The target is the bacillithiol system redox-active protein YtxJ from Hydrogenedentes bacterium.

Target sequence: MEELTTPEAAEAFLVRHGDAPVLVFKHSTRCPISAAALRRTEAWLAAKGDDAPPAARVNVVECRAVSNYLSERLGVSHASPQAFLCRSGRPFWHASHGAITGEALDGVETRGIPE

Starting antibody Fv, with each chain numbered sequentially: VH: QVQLQQSDAELVKPGASVKISCKASGYTFTDFGIHWAKQKPEQGLEWIGYISPKKGTTKYNEKFKGKATLTADKSSSTAYMQLNSLTSEDSAVYFCKRTAYSHWGQGTTLTVSS VL: DIQMTQSPASLSVSVGETVTITCRASENIKDLLAWYQQKQGKSPQLLVYAADSLADGVPSRFSGSGSGTQYSLKINSLQSEDFGSYYCQHFRKLPETFGGGTRLEIK

Predicted complex (target, then binder):
């Protein structure tokens, strides 16, 4: 999972893969709930194998500028842990805390509901 | 409502070939890989192989190289497994499964009988 | 390839008992392991993923544990609907091999 440490890196990641889905994870390094959600997300990515979306992480305490950028850029209020699936720079799914599960990720429609 | 619908049960003679289909619906077919597994009543589940519909790449369990050939048709959202040179040892239920965990086909029973 | 050794191969137990099924991997699989339940004539159903994360709708009497190369599925206070077959599968790398399975039968 690529680590995003600047708003420029976050923007580049969001658009680099065009119409292919990408995953962005907002992580709090001091939070057991975030660690558990990250672990579930990484397990899901591994189980996807070669068809796993490109994935990136933001450590929200250490990189607040990136976390703030993502909230504004994606139009979704901050949470941590928080996960997004994006396509062409726009989120089509997001979840936070205990809602970040393998089943939620397995059930996502890849076209999403971006409103 | 992700769904994988497999083709009907097959009864075939030794030495023949069969092609089992797995039609996907409820999602973008090219965003997820397809795995195949074999199950004999007393031997459990065996992983056969994997295909990426997006990349066209395949990976096989060494036991099934030469026996199984995996393909995918993007236009029909259908994955296929062809089994060649059939023997009674190939009689089993065969499953397709979408990555990651939760979405399995209903299984296709293959019976190889003289 | 990563080999998965599952034990026991079969087990006869009574309703209300506690059962532990184990899987050993030939190398570190970094918690990338799932447990499935399979009823006769049905497809496998996910119970646990990421070694210890319970799938939605699975009763809390099921739990997964372990790390590295050693993993377990525990069923507390076994119910009549829990009889069937159980499989582990790793997701560390391709091929994503299964354990040999455990048939859980009523005594």
């Amino acid at each position: 999972m690529e680590e995003l440490t600047t708003p420029e890196a976050a923007e580049a990641f969001l658009v680099r893969h065009g119409d292919a889905p990408v995953l962005v994870f907002k992580h709090s390094t001091r939070c057991p709930i975030s660690a558990a959600a990250l672990r579930r997300t990484e397990a899901w990515l591994a189980a996807k194998g070669d068809d796993a979306p490109p994935a990136a992480r933001v450590n929200v305490v250490e990189c607040r500028a990136v976390s703030n950028y993502l909230s504004e850029r994606l139009g979704v209020s901050h949470a941590s842990p928080q996960a997004f699936l994006c396509r062409s720079g726009r989120p089509f799914w997001h979840a936070s805390h205990g809602a970040i599960t393998g089943e939620a990720l397995d059930g996502v429609e890849t076209r999403g509901i971006p409103e | 409502q992700v769904q994988l619908q497999q083709s009907d049960a097959e009864l075939v003679k030794p030495g023949a070939s069969v092609k089992i289909s797995c039609k996907a619906s409820g999602y973008t077919f090219t965003d997820f890989g397809i795995h195949w597994a074999k199950q004999k009543p007393e031997q459990g589940l065996e992983w056969i192989g994997y295909i990426s519909p997006k990349k066209g790449t395949t990976k096989y369990n060494e036991k099934f190289k030469g026996k199984a050939t995996l393909t995918a048709d993007k236009s029909s959202s259908t994955a296929y497994m062809q089994l060649n040179s059939l023997t009674s040892e190939d009689s089993a239920v065969y499953f397709c499964k979408r990555t990651a965990y939760s979405h399995w086909g209903q299984g296709t029973t293959l019976t190889v009988s003289s | 390839d990563i080999q998965m050794t599952q034990s026991p191969a079969s087990l006869s137990v009574s309703v209300g008992e506690t059962v532990t099924i184990t899987c050993r991997a030939s190398e570190n699989i970094k918690d990338l392991l799932a447990w499935y339940q399979q009823k006769q004539g049905k497809s496998p159903q996910l119970l646990v993923y990421a070694a210890d994360s319970l799938a939605d709708g699975v009763p809390s009497r099921f739990s997964g544990s372990g790390s590295g190369t050693q993993y377990s599925l525990k069923i507390n206070s076994l119910q009549s609907e829990d009889f069937g077959s159980y499989y582990c599968q790793h997701f560390r790398k391709l091929p994503e091999t299964f354990g040999g399975g455990t048939r859980l039968e009523i005594k």

All structures and binding outcomes here are computed predictions, not experimental measurements.

What does heavy-chain Lys54Arg do to the starting design?

Prediction: It is expected to improve binding, and this candidate becomes the parent. In CDR-H2, Lys54 only grazes target Asp51, whereas the longer arginine rests against target Ala20. That packing may outweigh both its closeness to the like-charged target Arg87 and the loss of contact between light-chain Ser53 and target Arg40.

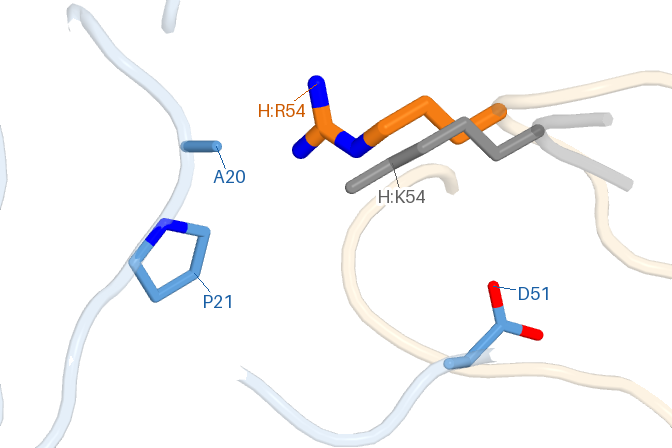
Heavy-chain Lys54Arg is shown with the old side chain in gray, the new one in orange, and target Ala20, Pro21 and Asp51 in blue. Only one of the repeated predictions is pictured each time, with dashes for its possible hydrogen bonds; the text goes by what most predictions agree on, which may be fewer bonds.

How does heavy-chain Ser52Asp fare?

Prediction: It scores far below the parent. Ser52 in CDR-H2 hydrogen-bonds to target Asp51, and with aspartate the model cannot place the antibody reliably. A likely cause is that a hydrogen-bond donor gives way to a negative charge facing another negative charge.

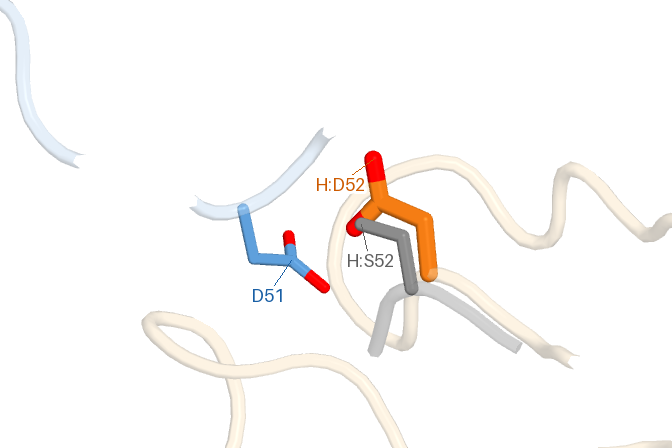
Heavy-chain Ser52Asp is overlaid on the parent's pose beside target Asp51.

What about heavy-chain Phe32Leu + Tyr50Trp + Tyr101Val with light-chain Ala50Phe?

Prediction: This candidate is much less likely to bind, by the model. In the parent, heavy-chain Phe32 packs against target Lys48, heavy-chain Tyr50 holds target Asp50 and Asp51, and heavy-chain Tyr101 contacts target Ala43, Trp44, Ala47 and Asp106. The backbone of light-chain Ala50 bonds to target Arg39. No dependable pose emerges once all are replaced, and no single substitution can be blamed.

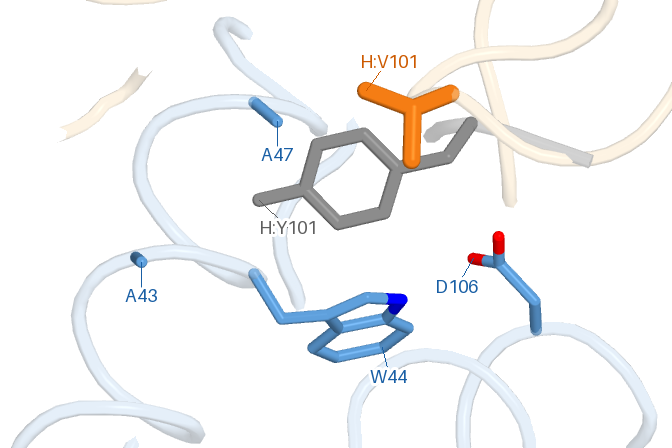
Heavy-chain Tyr101Val is overlaid on the parent's pose with target Ala43, Trp44, Ala47 and Asp106.

What follows from heavy-chain Arg98Ile?

Prediction: It is computed to be highly unfavorable. Arg98 in CDR-H3 hydrogen-bonds to the backbone of target Asp106. Isoleucine, shorter and nonpolar, keeps no stable target contact, and neighboring heavy-chain Thr99 loses its packing on target Lys48. The position seems to need a long hydrogen-bond donor.

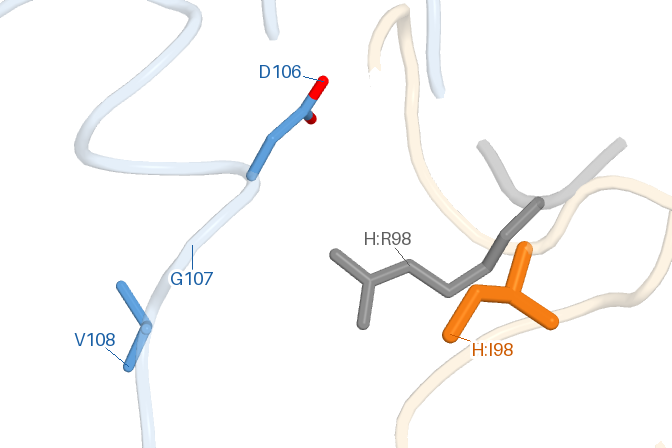
Heavy-chain Arg98Ile appears near target Asp106, Gly107 and Val108.

How does heavy-chain Tyr50Gly compare with the parent?

Prediction: The candidate is expected to be a far weaker binder. This CDR-H2 tyrosine packs against target Asp50 and hydrogen-bonds to target Asp51. Glycine has no side chain for either job, which may be why the model finds no trustworthy arrangement of the complex.

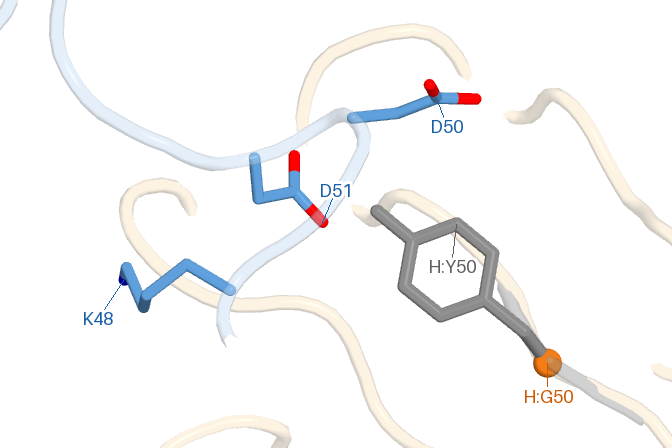
Heavy-chain Tyr50Gly is overlaid on the parent's pose with target Lys48, Asp50 and Asp51.

What is the effect of heavy-chain Lys55Leu?

Prediction: It is predicted to impair binding severely. Lys55, also in CDR-H2, hydrogen-bonds to the backbone of target Asp50, while leucine makes no lasting contact. Losing both a donor and a positive charge beside this acidic loop probably explains the drop.

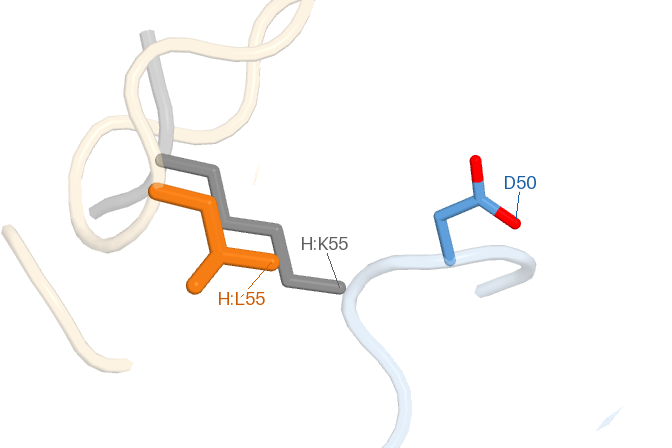
Heavy-chain Lys55Leu is drawn with target Asp50.

Where does light-chain Leu32Met stand?

Prediction: It scores below the parent. Leu32 in CDR-L1 covers Ala43 and Ala46 on a target helix, but methionine touches only Ala46. Branched leucine appears to fit this small hydrophobic patch better, and a new salt bridge from heavy-chain Arg54 to target Asp19 does not make up the difference.

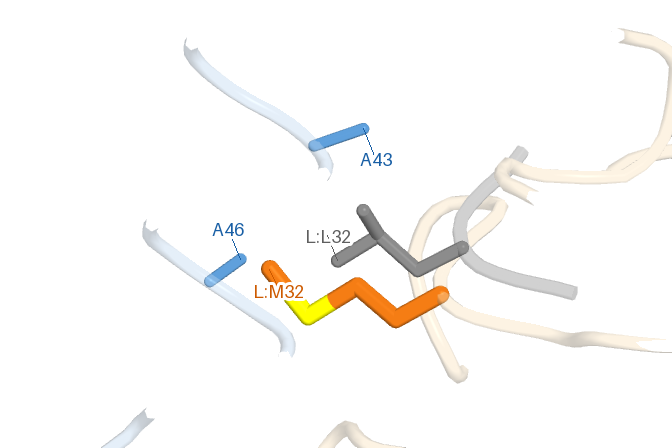
Light-chain Leu32Met is shown with target Ala43 and Ala46.

What comes of heavy-chain Phe32Leu + Tyr50Phe + Ser102Tyr with light-chain Ala51Gly?

Prediction: The combination is computed to be very unfavorable. It yields no reliable pose, so only the parent's contacts offer clues. On the heavy chain, it removes the Phe32 ring from target Lys48, the Tyr50 hydroxyl from target Asp51, and the small Ser102 side chain that bonds to target Asp106. Light-chain Ala51 merely brushes target Arg39. The effects of the substitutions cannot be separated.

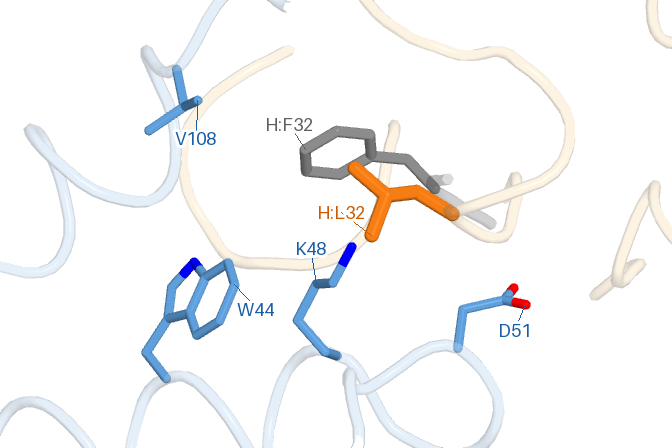
Heavy-chain Phe32Leu is overlaid on the parent's pose among target Trp44, Lys48, Asp51 and Val108.

What happens with light-chain Asp52Ser?

Prediction: By the model, binding becomes far less likely. Asp52 in CDR-L2 forms a salt bridge with target Arg39, whereas neutral serine holds no steady contact. The antibody shifts, and light-chain Asp56 stops packing against target Glu103, suggesting that the charge pair helps anchor this side of the interface.

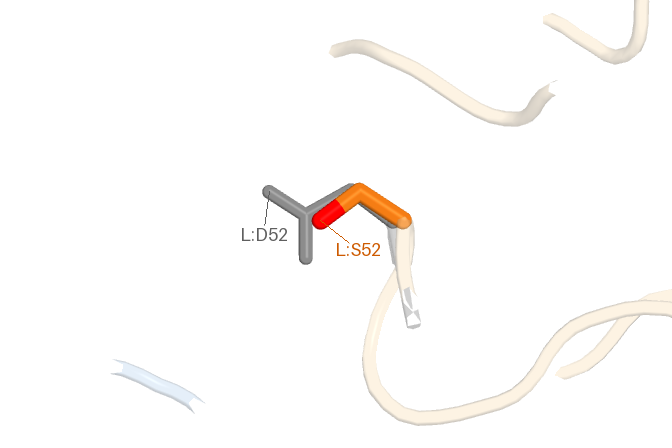
Light-chain Asp52Ser is shown with the parent overlaid on the candidate's pose and no target residue near enough to draw.

What does heavy-chain Asp31Asn change?

Prediction: It is predicted to improve binding greatly, and the candidate becomes the new parent. In CDR-H1, asparagine keeps the backbone hydrogen bond to target Lys48 but gives up aspartate's packing on target Pro21 and salt bridge with target Arg87.

The pose shifts. Heavy-chain Phe32 gains target Glu109, heavy-chain Arg98 bonds to target Thr110 instead of Asp106, and light-chain Asp31 packs against target Arg39. Heavy-chain Ala100 loses its bond to target Asp106, and heavy-chain Tyr101 leaves target Trp44. Removing a negative charge may let the loop settle nearer the acidic target Glu109, though the contacts alone do not explain so large a gain.

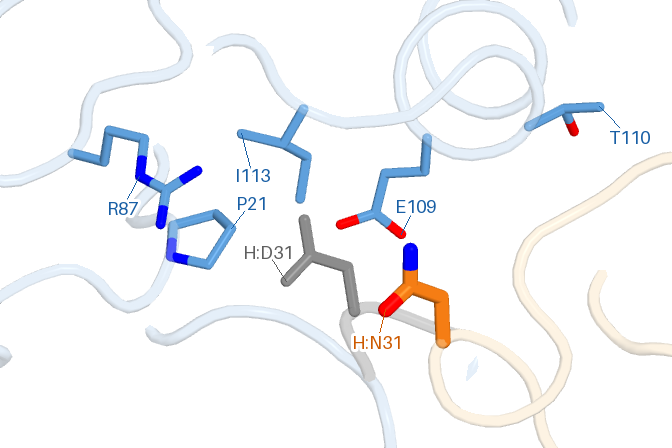
Heavy-chain Asp31Asn is drawn with target Pro21, Arg87, Glu109, Thr110 and Ile113.

How does heavy-chain Phe32Leu do by itself?

Prediction: It scores well below the new parent. The CDR-H1 ring spans target Lys48, Glu109 and Thr110, while leucine touches Lys48 and Asp51. Heavy-chain Asn31, Ser52 and Lys55 lose their hydrogen bonds to target Lys48, Asp51 and Asp50, respectively. New bonds to target Glu109 and Asp106 do not compensate. The broad ring probably keeps the neighboring loops in position.

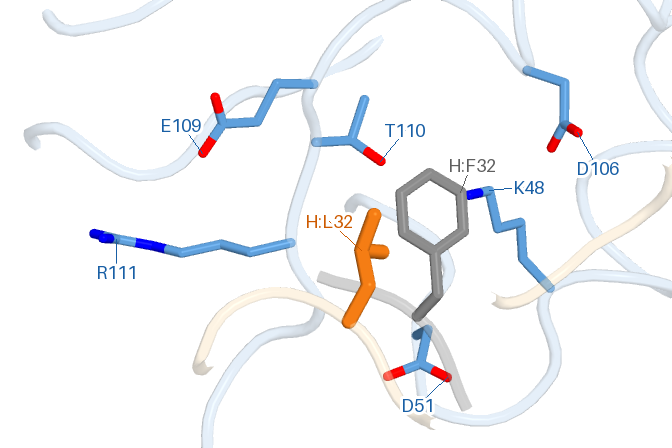
Heavy-chain Phe32Leu appears with target Lys48, Asp51, Asp106, Glu109 and Thr110.

And heavy-chain Tyr50Val?

Prediction: A much weaker binder is expected. The model gives no convincing pose, and valine lacks both the reach to cover target Asp50 and a group that can bond to target Asp51. Together with the glycine result, this suggests that tyrosine's size, its hydroxyl or both matter here.

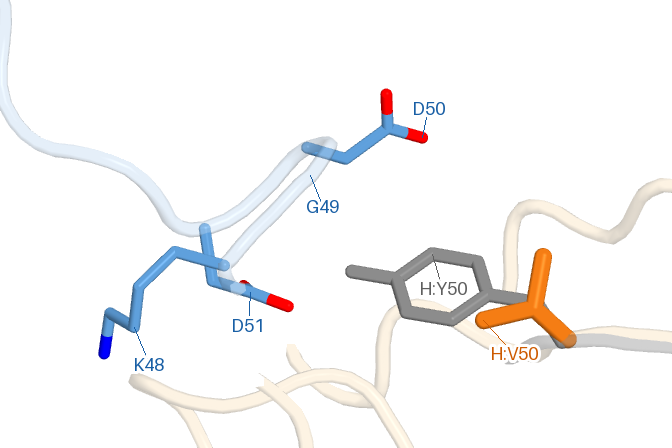
Heavy-chain Tyr50Val is overlaid on the parent's pose beside target Lys48, Gly49, Asp50 and Asp51.

What is the outcome of heavy-chain Phe32Lys?

Prediction: The substitution is computed to be strongly unfavorable. It leaves the antibody's placement uncertain. Lysine could in principle pair with target Glu109, but it would also lie near target Lys48. Like leucine, it lacks the flat aromatic surface that seems to suit this site.

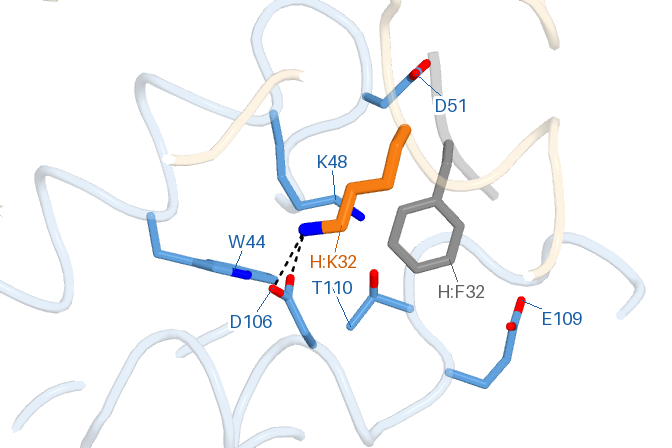
Heavy-chain Phe32Lys is shown among target Trp44, Lys48, Asp51, Asp106, Glu109 and Thr110.

Where does light-chain Asp31Glu rank?

Prediction: It scores about level with the parent, which is retained. Asp31 in CDR-L1 packs against target Arg39, while the longer glutamate keeps the charge but forms no persistent contact. That packing therefore appears to contribute little.

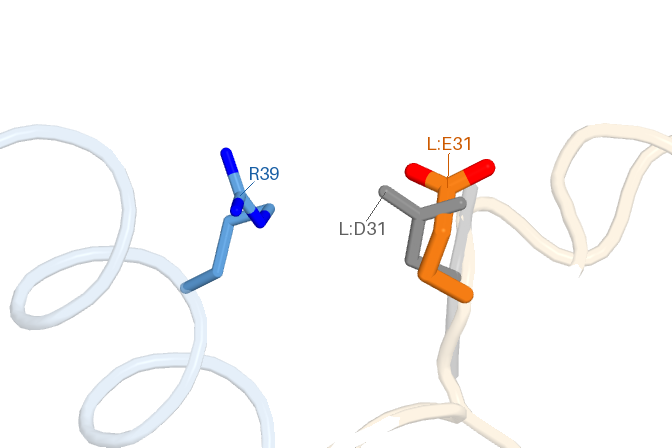
Light-chain Asp31Glu is drawn with target Arg39.

What does light-chain Tyr49Gln do?

Prediction: It is predicted to impair binding sharply. This framework tyrosine packs against target Arg40 and Gly102 and hydrogen-bonds to Glu103 and the Gly102 backbone. Glutamine bonds to the backbones of Arg40 and Gly102, but loses the packing and the Glu103 bond, suggesting that polar contacts cannot replace the ring.

Elsewhere, heavy-chain Phe32 leaves target Thr110 and light-chain Asp31 leaves target Arg39. Gains by heavy-chain Val2, Tyr101 and Ser102, on target Thr110, Trp44 and Asp106 respectively, do not offset the losses.

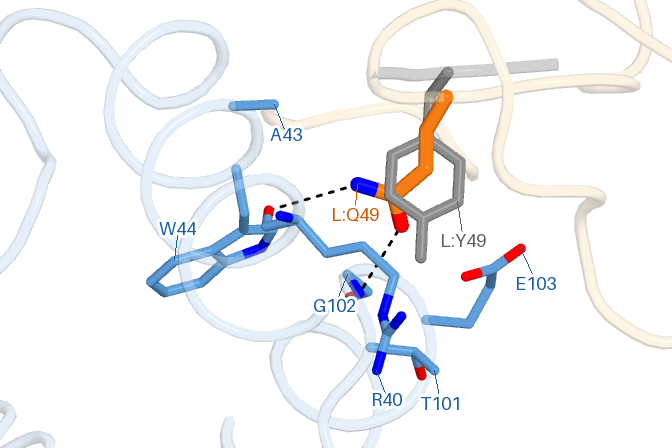
Light-chain Tyr49Gln is shown with target Arg40, Ala43, Trp44, Thr101, Gly102 and Glu103.

How about heavy-chain Tyr101Phe with light-chain Asp31Ser + Leu94Thr + Glu96Trp?

Prediction: This candidate is expected to be a stronger binder than the parent, and all its substitutions are kept. Heavy-chain Phe101 in CDR-H3 gives up tyrosine's hydrogen bond to the target Ala43 backbone and extends its packing from Ala47 to Ala43 and Trp44. In CDR-L3, light-chain Trp96 covers target Ala46 and Ala47, where glutamate only skimmed Ala46. Light-chain Ser31 hardly reaches target Arg39, and light-chain position 94 has no steady contact before or after.

Heavy-chain Asn31 gains a bond to the target Glu109 backbone. Heavy-chain Phe32 and Ala100 lose their packing on target Lys48 and Ala47, respectively, and both gain contact with target Asp106. Fuller coverage of the alanine-rich helix is a plausible reason for the improvement, but no substitution is tested alone.

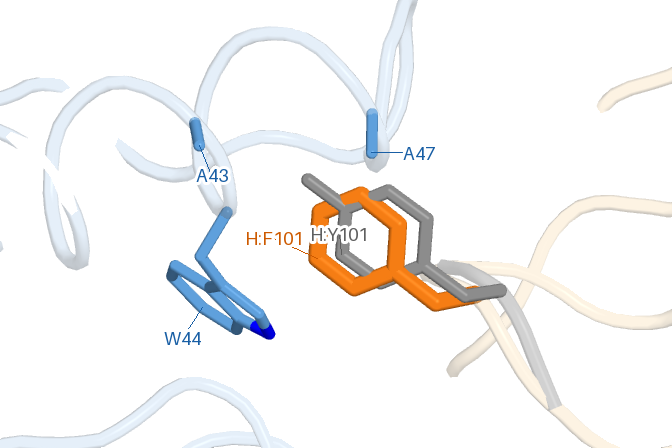
Heavy-chain Tyr101Phe is drawn with target Ala43, Trp44 and Ala47.

The best design overall carries heavy-chain Asp31Asn + Lys54Arg + Tyr101Phe and light-chain Asp31Ser + Leu94Thr + Glu96Trp. It scores far above the starting design, and its interface is modelled with confidence.

Final sequence: VH: QVQLQQSDAELVKPGASVKISCKASGYTFTNFGIHWAKQKPEQGLEWIGYISPRKGTTKYNEKFKGKATLTADKSSSTAYMQLNSLTSEDSAVYFCKRTAFSHWGQGTTLTVSS VL: DIQMTQSPASLSVSVGETVTITCRASENIKSLLAWYQQKQGKSPQLLVYAADSLADGVPSRFSGSGSGTQYSLKINSLQSEDFGSYYCQHFRKTPWTFGGGTRLEIK

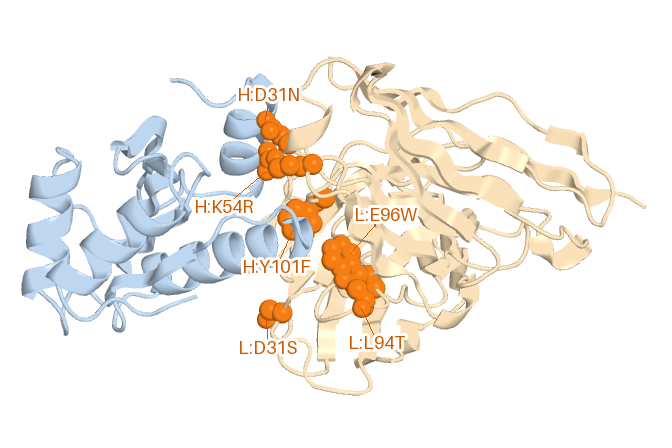
The whole final complex shows the target in pale blue, the antibody in pale orange, and side chains that differ from the start as orange spheres.

What, then, does this target want from a binder?

The predictions favor hydrophobic coverage of the helical face formed by target Ala43, Trp44, Ala46 and Ala47. Heavy-chain Phe101 and light-chain Leu32, Phe91 and Trp96 supply it, although Phe101 and Trp96 are supported only as part of a combination. Aromatic rings are also preferred at heavy-chain Phe32, against target Asp106, Glu109 and Thr110, and at light-chain Tyr49, against target Arg40 and Gly102.

At the acidic loop of target Asp50 and Asp51, the model favors hydrogen-bond donors and positive charge, provided by heavy-chain Tyr50, Ser52 and Lys55, with Thr57 and Lys59 joining them in the final design. It also prefers heavy-chain Arg98 to bond with the helix bearing target Thr110, and light-chain Asp52 to pair with target Arg39. On the heavy chain, neutral asparagine is favored over aspartate at position 31, and arginine over lysine at 54. Light-chain position 31 appears tolerant.

The predictions argue against placing an acid opposite target Asp51, shrinking heavy-chain Tyr50, or removing the rings of heavy-chain Phe32 and light-chain Tyr49. They also disfavor aliphatic replacements for heavy-chain Lys55 and Arg98, methionine in place of light-chain Leu32, and loss of the charge on light-chain Asp52.